Biochemist: The target is the bacterial Tol-Pal system protein YbgF, possibly just one domain of it: MMQKASYAEATAAFSDFLQRNPNDSLADNARYWLGESYYARSDYPRAAETFLDAYEKNKTGPKAPDTLLKLGMALGKLDKKKEACASFRELSRSFPNATAQIKDKAAQESQRIGCS

The starting binder is an antibody Fv: VH: EVQLQQSGPELVQPGASVKISCKTSGYNFEKFSVHWVKQSHGKSLEWIGGIDAGDGEASYKQSFKDKATLTVDKSSSTAYMELNSLTSEDSAVYYCATGHYEYWGQGTLVTVSA VL: DILLTQSPAILSVSPGERVSFSCRASQSVETNLHWFQQRINGSPRLLIEYATDLESGIPSRFSGSGSGTDFTLTINSVESEDIADYYCQQNKEDPLTFGSGTKLEIK

Backbone model:
Amino acid sequence: MMQKASYAEATAAFSDFLQRNPNDSLADNARYWLGESYYARSDYPRAAETFLDAYEKNKTGPKAPDTLLKLGMALGKLDKKKEACASFRELSRSFPNATAQIKDKAAQESQRIGCS
Amino acid sequence: EVQLQQSGPELVQPGASVKISCKTSGYNFEKFSVHWVKQSHGKSLEWIGGIDAGDGEASYKQSFKDKATLTVDKSSSTAYMELNSLTSEDSAVYYCATGHYEYWGQGTLVTVSA
Amino acid sequence: DILLTQSPAILSVSPGERVSFSCRASQSVETNLHWFQQRINGSPRLLIEYATDLESGIPSRFSGSGSGTDFTLTINSVESEDIADYYCQQNKEDPLTFGSGTKLEIK
Repeated sequence: MMQKASYAEATAAFSDFLQRNPNDSLADNARYWLGESYYARSDYPRAAETFLDAYEKNKTGPKAPDTLLKLGMALGKLDKKKEACASFRELSRSFPNATAQIKDKAAQESQRIGCS
Repeated sequence: EVQLQQSGPELVQPGASVKISCKTSGYNFEKFSVHWVKQSHGKSLEWIGGIDAGDGEASYKQSFKDKATLTVDKSSSTAYMELNSLTSEDSAVYYCATGHYEYWGQGTLVTVSA
Repeated sequence: DILLTQSPAILSVSPGERVSFSCRASQSVETNLHWFQQRINGSPRLLIEYATDLESGIPSRFSGSGSGTDFTLTINSVESEDIADYYCQQNKEDPLTFGSGTKLEIK
């Protein structure tokens, strides 16, 4: 549930779960959804930090392409061009078989912010 | 400014084929997919397929695999969709769009008249 | 295929009213749900990406919420220019699918 009030409740719940269970089999999904919760609340600094942590803790997981895309988007919201572009390059380099939707969005964002 | 300009309306007989063009400008054509969408009168939008303008690889909704063929011409930054073996069920407006749907063509009306 | 069910089919409201559009997915699309506006004789226009991201140039009276299977588009104070059909679309998995649409009418 991702209503405005429930985003705040979701944030607290995921954060508490991760503090207690950092290596649980559900921890990767929890990190991703924590980042999404911050993003939905327009807390882009916390979203970016959370997505970066999620990627660094599991660079090969099924959520890794989505995580890099959202990290780049959050960094773009923060006007952190260099870092956003690096996230999109890592997505392209490490996940050439990502879905067309993810690749197209990353290309759109790269062009919008002026990545070379 | 990004623009997608589609070819004009088509009035065709059953069994014929039609090729719709989608000329793009204002962005790097080779970095994006082009998607095609069908809208029958009074009905919702239906995804037909998409094509990677860089390598020409296309994907299709299963129901359109034998109906539609997507191609690109990089030198003219133009995407094409050919519809074959037309029936009255193919009468619709057809749109092209960029791969994340931020920009759309104006639509091409295809009317299959018995 | 992921079925997107929009309800109601028609919303008829007065200017200035708050209106909400419902989209329900047959399985989770996470946040990969997008909203489009289509005015009469017009092409679809992207309003909201990823359930909540307002597209550049779209008025702030539009907002989106939800994740998983239940999504809502809201117009806080409807204006006459908002007369249009509204569609949700998922891109979580192929084939990409659209909802059947909700027509907004202004009394």

How does it sit?

Structural biologist: All structures and binding outcomes here are computed, not measured. Numbering runs sequentially along each chain, and residues without a heavy-chain or light-chain label are the target's. The site is mostly helical. Heavy-chain Phe32, Ser33, His100 and Glu102 meet the helix carrying Asp104, Ala107 and Gln108. Light-chain CDR-L1 reaches Trp33, Glu36 and Lys63, CDR-L2 covers Tyr39, Lys70, Met73 and Lys105, and CDR-L3 meets Gln101.

Biochemist: The first round is light-chain T52L, in CDR-L2, where threonine grazes Tyr7 and Ala40. Does it outperform the starting design?

Structural biologist: No, they are predicted to perform alike, so the start remains the current lead. Leucine packs against Ala40, but that small nonpolar contact apparently adds little here.

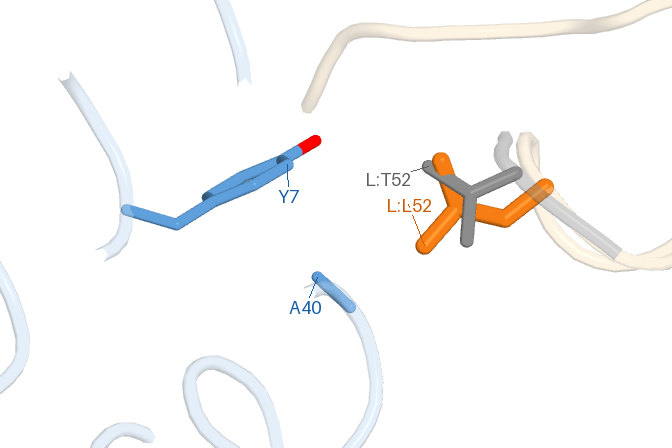
Light-chain T52L beside Tyr7 and Ala40, with the old side chain gray, the new one orange and target residues blue. In every panel, a dashed line is a polar contact in that particular model; the discussion ignores those that don't recur across predictions.

Biochemist: Consider heavy-chain F32L + light-chain N91S. The CDR-H1 phenylalanine rests on Ala107 and Gln108, and the CDR-L3 asparagine on Gln101. Does this raise, lower or preserve binding?

Structural biologist: It lowers predicted binding sharply, and the complex cannot be placed reliably. Shrinking both side chains may remove support, but their effects can't be separated.

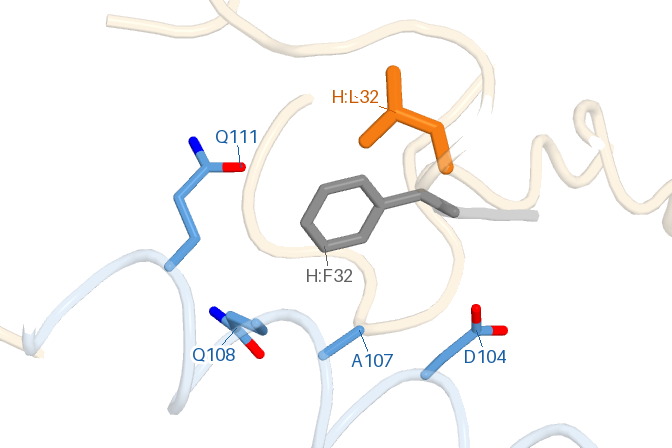
Heavy-chain F32L, overlaid on the earlier pose, with Asp104, Ala107, Gln108 and Gln111.

Biochemist: In heavy-chain Y27H + light-chain E49D, the CDR-H1 tyrosine skims Gln111 and the framework glutamate forms a salt bridge with Lys105. Does stronger binding result?

Structural biologist: Yes, by prediction, and this becomes the current lead. Histidine still skims Gln111, and aspartate keeps the bridge. Heavy-chain Gly26 gains a backbone hydrogen bond to Gln111, heavy-chain Glu102 packs against Gln108, and light-chain Asp53 pairs with Lys77. Either shorter side chain might let the Fv settle closer.

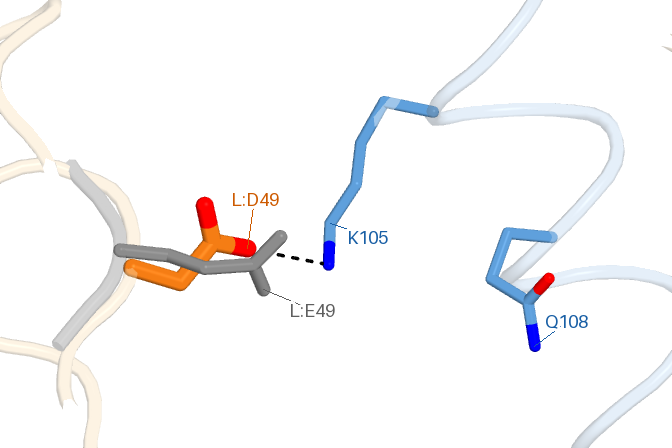
Light-chain E49D with Lys105 and Gln108.

Biochemist: Does heavy-chain N28T + H100E outperform the current lead? The CDR-H1 asparagine brushes Gln111, and the CDR-H3 histidine now lies against Lys105.

Structural biologist: No, it underperforms badly in the prediction. Threonine brushes Gln111, glutamate packs against Lys105 and Gln108, and light-chain Glu55 gains a salt bridge to Lys105. However, light-chain Tyr50 leaves Lys70 and Met73, which may cost more than the bridge returns.

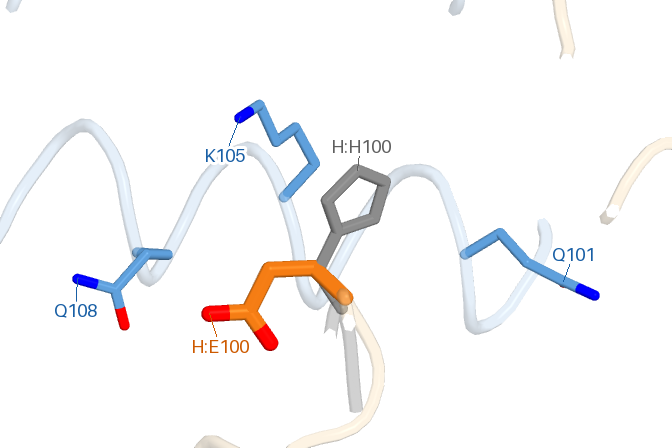
Heavy-chain H100E with Gln101, Lys105 and Gln108.

Biochemist: Take heavy-chain G26A + F32A. The glycine backbone bonds to Gln111, and the phenylalanine covers Ala107, Gln108 and Gln111. What happens to binding?

Structural biologist: It is predicted to fall steeply. Heavy-chain Ala26 makes no lasting contact, heavy-chain Ala32 only grazes Asp104, and light-chain Tyr50 loses Met73. A methyl group probably cannot fill the ring's space, though losing glycine's flexibility could also matter.

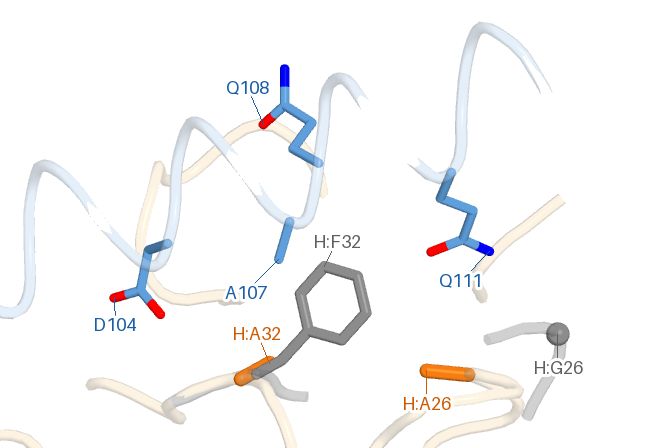
Heavy-chain F32A + G26A with Asp104, Ala107, Gln108 and Gln111.

Biochemist: Does heavy-chain F32Y + light-chain D53T strengthen binding? Besides that phenylalanine, it replaces a CDR-L2 aspartate that packs against and hydrogen-bonds to Tyr39 while pairing with Lys77.

Structural biologist: No, modelled binding weakens greatly. Tyrosine stays on Ala107 and Gln108 and hydrogen-bonds to Gln111, but threonine hardly reaches Tyr39, Met73 or Lys77, and light-chain Tyr50 loses Met73. I suspect the missing carboxylate, without being able to clear the tyrosine.

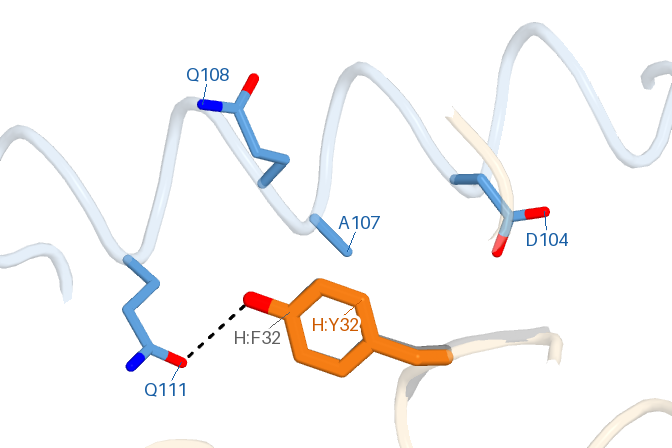
Heavy-chain F32Y with Asp104, Ala107, Gln108 and Gln111.

Biochemist: In CDR-L1, light-chain Thr31 leans on Trp33 and hydrogen-bonds to Glu36. Does T31H outperform the current lead?

Structural biologist: No, it is expected to underperform. Histidine keeps those contacts, adds packing on Glu36 and bonds to target Tyr32, yet light-chain Tyr50 loses Lys70. The bulkier ring may disturb neighboring packing.

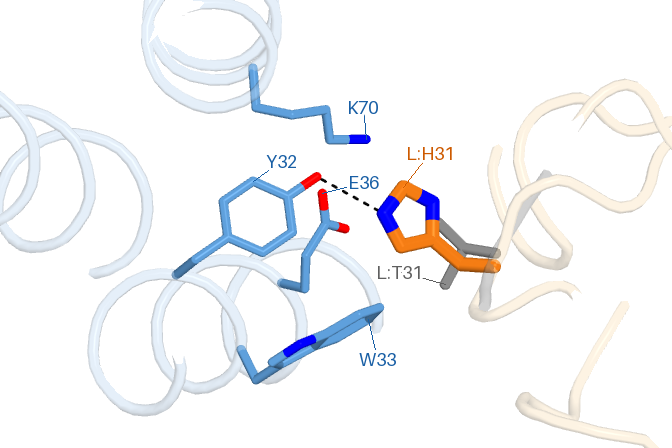
Light-chain T31H with target Tyr32, Trp33, Glu36 and Lys70.

Biochemist: Consider heavy-chain E102Y, in CDR-H3, where glutamate packs against Gln108. Does binding rise, fall or hold?

Structural biologist: Predicted binding rises, making this the current lead. Tyrosine only brushes Gln108 and Arg112, while heavy-chain Tyr103 gains a hydrogen bond to Gln108 and heavy-chain Gly26 loses its bond to Gln111. The contacts don't clearly explain the gain, though removing a charge near Glu109 might help.

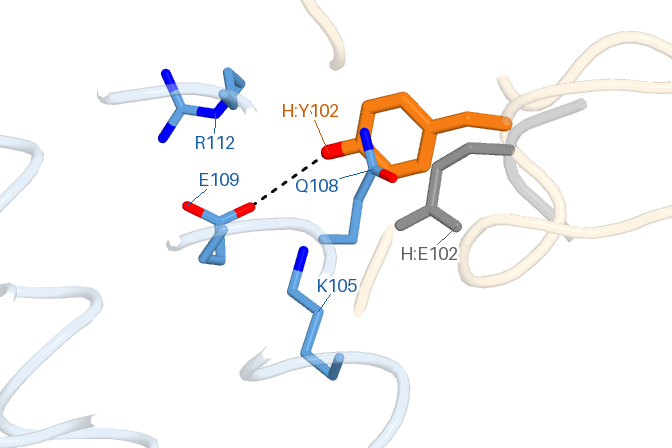
Heavy-chain E102Y with Lys105, Gln108, Glu109 and Arg112.

Biochemist: Does light-chain N91L, replacing the asparagine that rests on Gln101, bring stronger binding?

Structural biologist: No, computed binding roughly matches the current lead, which stays. Leucine also rests on Gln101, while light-chain Asp94 loses its hydrogen bond there. Size may matter more than polarity at this position.

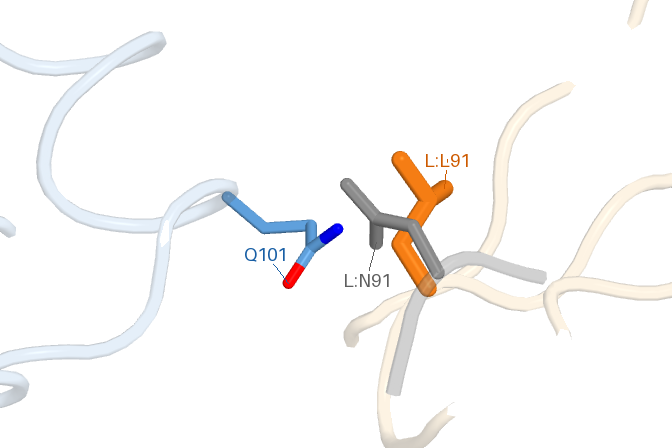
Light-chain N91L with Gln101.

Biochemist: Light-chain T31N + N91K replaces the threonine at Trp33 and Glu36 and the asparagine at Gln101. Does it outperform the current lead?

Structural biologist: No, it is predicted to fall far short. Both new residues keep the old contacts, and some packing appears elsewhere, including light-chain Tyr50 on Leu69, although that ring loses Lys70. Contacts hardly explain so large a drop; partly burying lysine's charge might.

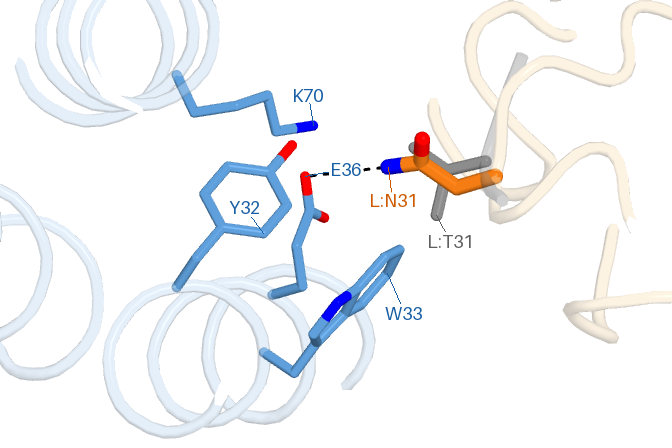
Light-chain T31N with target Tyr32, Trp33, Glu36 and Lys70.

Biochemist: Consider heavy-chain F32M + light-chain D49F, replacing the ring on Ala107 and Gln108 and the aspartate paired with Lys105. Which way does binding go?

Structural biologist: Far down in the prediction, with no trustworthy arrangement of the complex. Methionine lacks a flat aromatic face and phenylalanine cannot form a salt bridge, so either could be responsible.

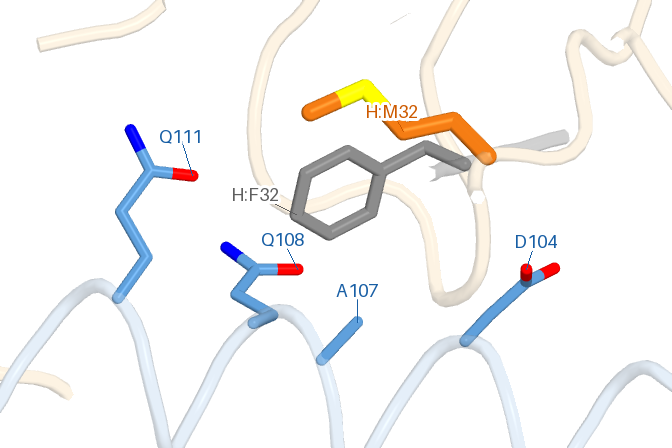
Heavy-chain F32M with Asp104, Ala107, Gln108 and Gln111.

Biochemist: In light-chain T52L + D94N, the threonine grazes Tyr7, Tyr39 and Ala40, and the CDR-L3 aspartate is listed with a hydrogen bond to Gln101. Is binding stronger?

Structural biologist: Yes, stronger binding is predicted, and this becomes the current lead. Leucine packs against Ala40, and asparagine keeps the Gln101 bond without a charge. T52L alone made little difference to the start, which hints at D94N, but the background has changed, so the credit is uncertain.

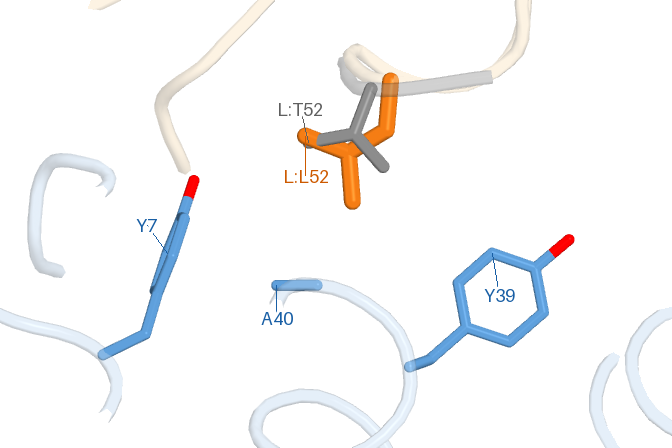
Light-chain T52L with Tyr7, Tyr39 and Ala40.

Biochemist: Does heavy-chain S33V + light-chain Y50S outperform it? The CDR-H1 serine bonds to Asp104 through backbone and side chain; the CDR-L2 tyrosine spans Leu69, Lys70, Met73 and Lys105.

Structural biologist: No, it is predicted to underperform severely. Valine packs against Asp104 but retains only the backbone bond, and the new serine just skims Lys105. Light-chain Thr31 loses its bonds to Glu36 and Lys70, and light-chain Asp53 its salt bridge. Removing the ring plausibly loosens that whole patch, though the lost heavy-chain hydroxyl may contribute.

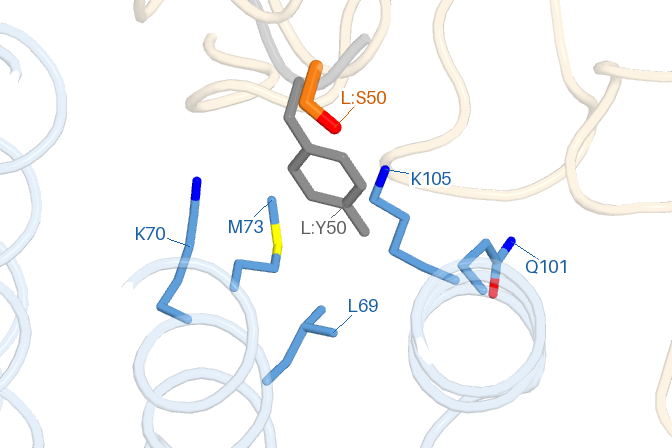
Light-chain Y50S with Leu69, Lys70, Met73, Gln101 and Lys105.

Biochemist: Consider heavy-chain Y101R + light-chain L52G. The CDR-H3 tyrosine brushes Gln101, and the leucine sits on Ala40. Is binding raised, lowered or preserved?

Structural biologist: Lowered, by prediction. Neither replacement holds a contact, and heavy-chain His100 leaves Gln108, although heavy-chain Gly26 regains its bond. Glycine gives up packing, and arginine may unsettle CDR-H3.

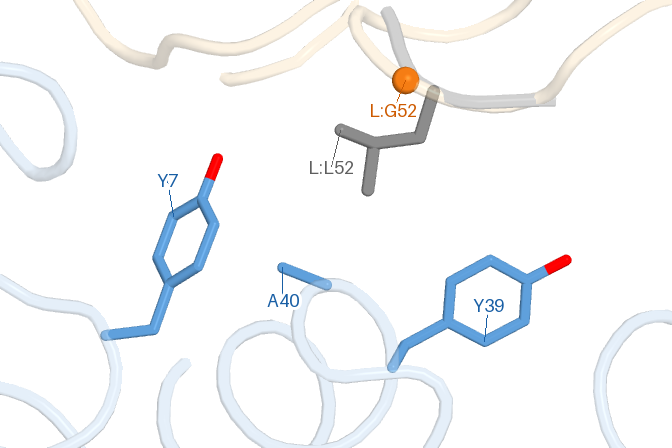
Light-chain L52G with Tyr7, Tyr39 and Ala40.

Biochemist: Does light-chain E30S + N94S strengthen binding? The CDR-L1 glutamate touches Trp33 and pairs with Lys63 but lies near the like-charged Asp66; the asparagine bonds to Gln101.

Structural biologist: No, predicted binding weakens. Light-chain Ser30 keeps only Trp33, and light-chain Ser94 loses Gln101, though light-chain Leu96 packs there. Relieving the repulsion apparently does not repay two lost polar links.

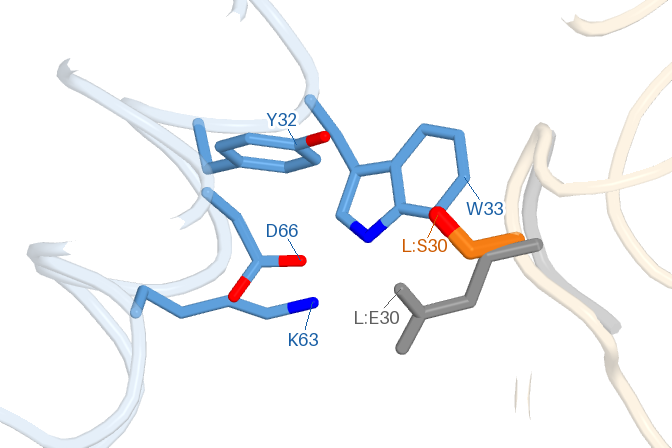
Light-chain E30S with target Tyr32, Trp33, Lys63 and Asp66.

Biochemist: Heavy-chain H27L + light-chain Y50W replaces the histidine skimming Gln111 and the tyrosine across Leu69, Lys70, Met73 and Lys105. Does it outperform the current lead?

Structural biologist: No, the modelled variant underperforms. Leucine still skims Gln111, but tryptophan keeps only Leu69 and Lys105. Light-chain Thr31 loses Lys70, and light-chain Asp49 comes near the like-charged Glu109. The larger ring may fit less well, though it isn't tested alone.

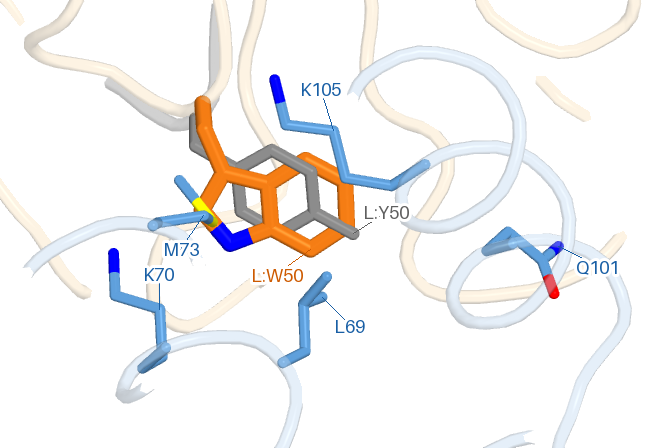
Light-chain Y50W with Leu69, Lys70, Met73, Gln101 and Lys105.

Biochemist: Consider heavy-chain H27Q + Y102W. The histidine grazes Gln111, and the tyrosine now packs against Gln108. Does binding rise, fall or hold?

Structural biologist: It falls markedly in the prediction. Glutamine still grazes Gln111, but tryptophan finds no stable contact and heavy-chain His100 loses Lys105. The extra bulk may displace CDR-H3, though glutamine could share the blame.

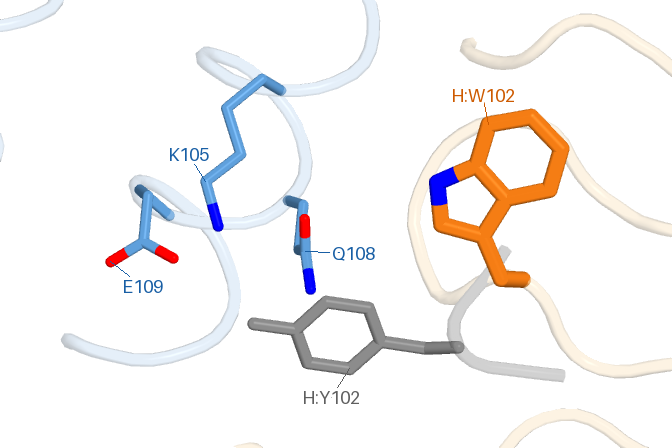
Heavy-chain Y102W with Lys105, Gln108 and Glu109.

Biochemist: Which design comes out best overall?

Structural biologist: The round twelve design, carrying heavy-chain Y27H + E102Y and light-chain E49D + T52L + D94N. It is predicted to bind far better than the start, with a confidently modelled interface. Its sequence is: VH: EVQLQQSGPELVQPGASVKISCKTSGHNFEKFSVHWVKQSHGKSLEWIGGIDAGDGEASYKQSFKDKATLTVDKSSSTAYMELNSLTSEDSAVYYCATGHYYYWGQGTLVTVSA VL: DILLTQSPAILSVSPGERVSFSCRASQSVETNLHWFQQRINGSPRLLIDYALDLESGIPSRFSGSGSGTDFTLTINSVESEDIADYYCQQNKENPLTFGSGTKLEIK

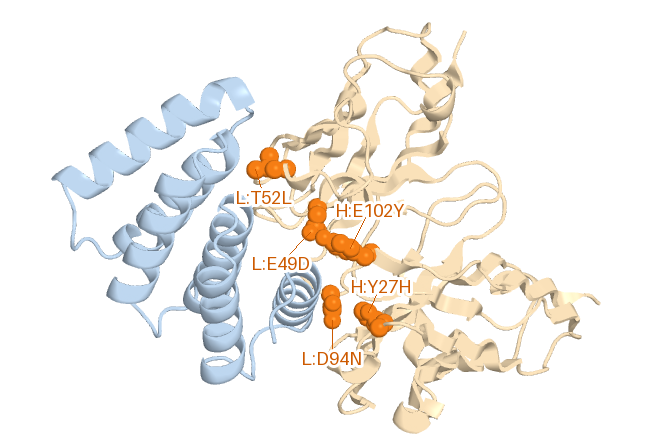
The final complex, with the target pale blue, the binder pale orange and side chains that differ from the start as orange spheres.

Biochemist: So what does this target want from a binder?

Structural biologist: The predictions favor well-fitted aromatic rings surrounded by polar links, though paired replacements leave many individual roles inferred. Heavy-chain Phe32 covers Ala107 and Gln108, light-chain Tyr50 spans Leu69, Lys70, Met73 and Lys105, and heavy-chain His100 and Tyr102 meet Gln108, with tyrosine preferred to glutamate at the latter position.

They favor light-chain carboxylates facing lysines: Glu30 at Lys63, Asp49 at Lys105 and Asp53 at Lys77. Compact hydrogen-bonding side chains suit heavy-chain 33 at Asp104, light-chain 31 at Glu36 and light-chain 94 at Gln101. Leucine fits light-chain 52 against Ala40, and light-chain 91 accepts asparagine or leucine.

The predictions argue against shrinking or enlarging those rings, removing those carboxylates, adding bulk at light-chain 31, or gaining peripheral contacts at the expense of light-chain Tyr50's packing.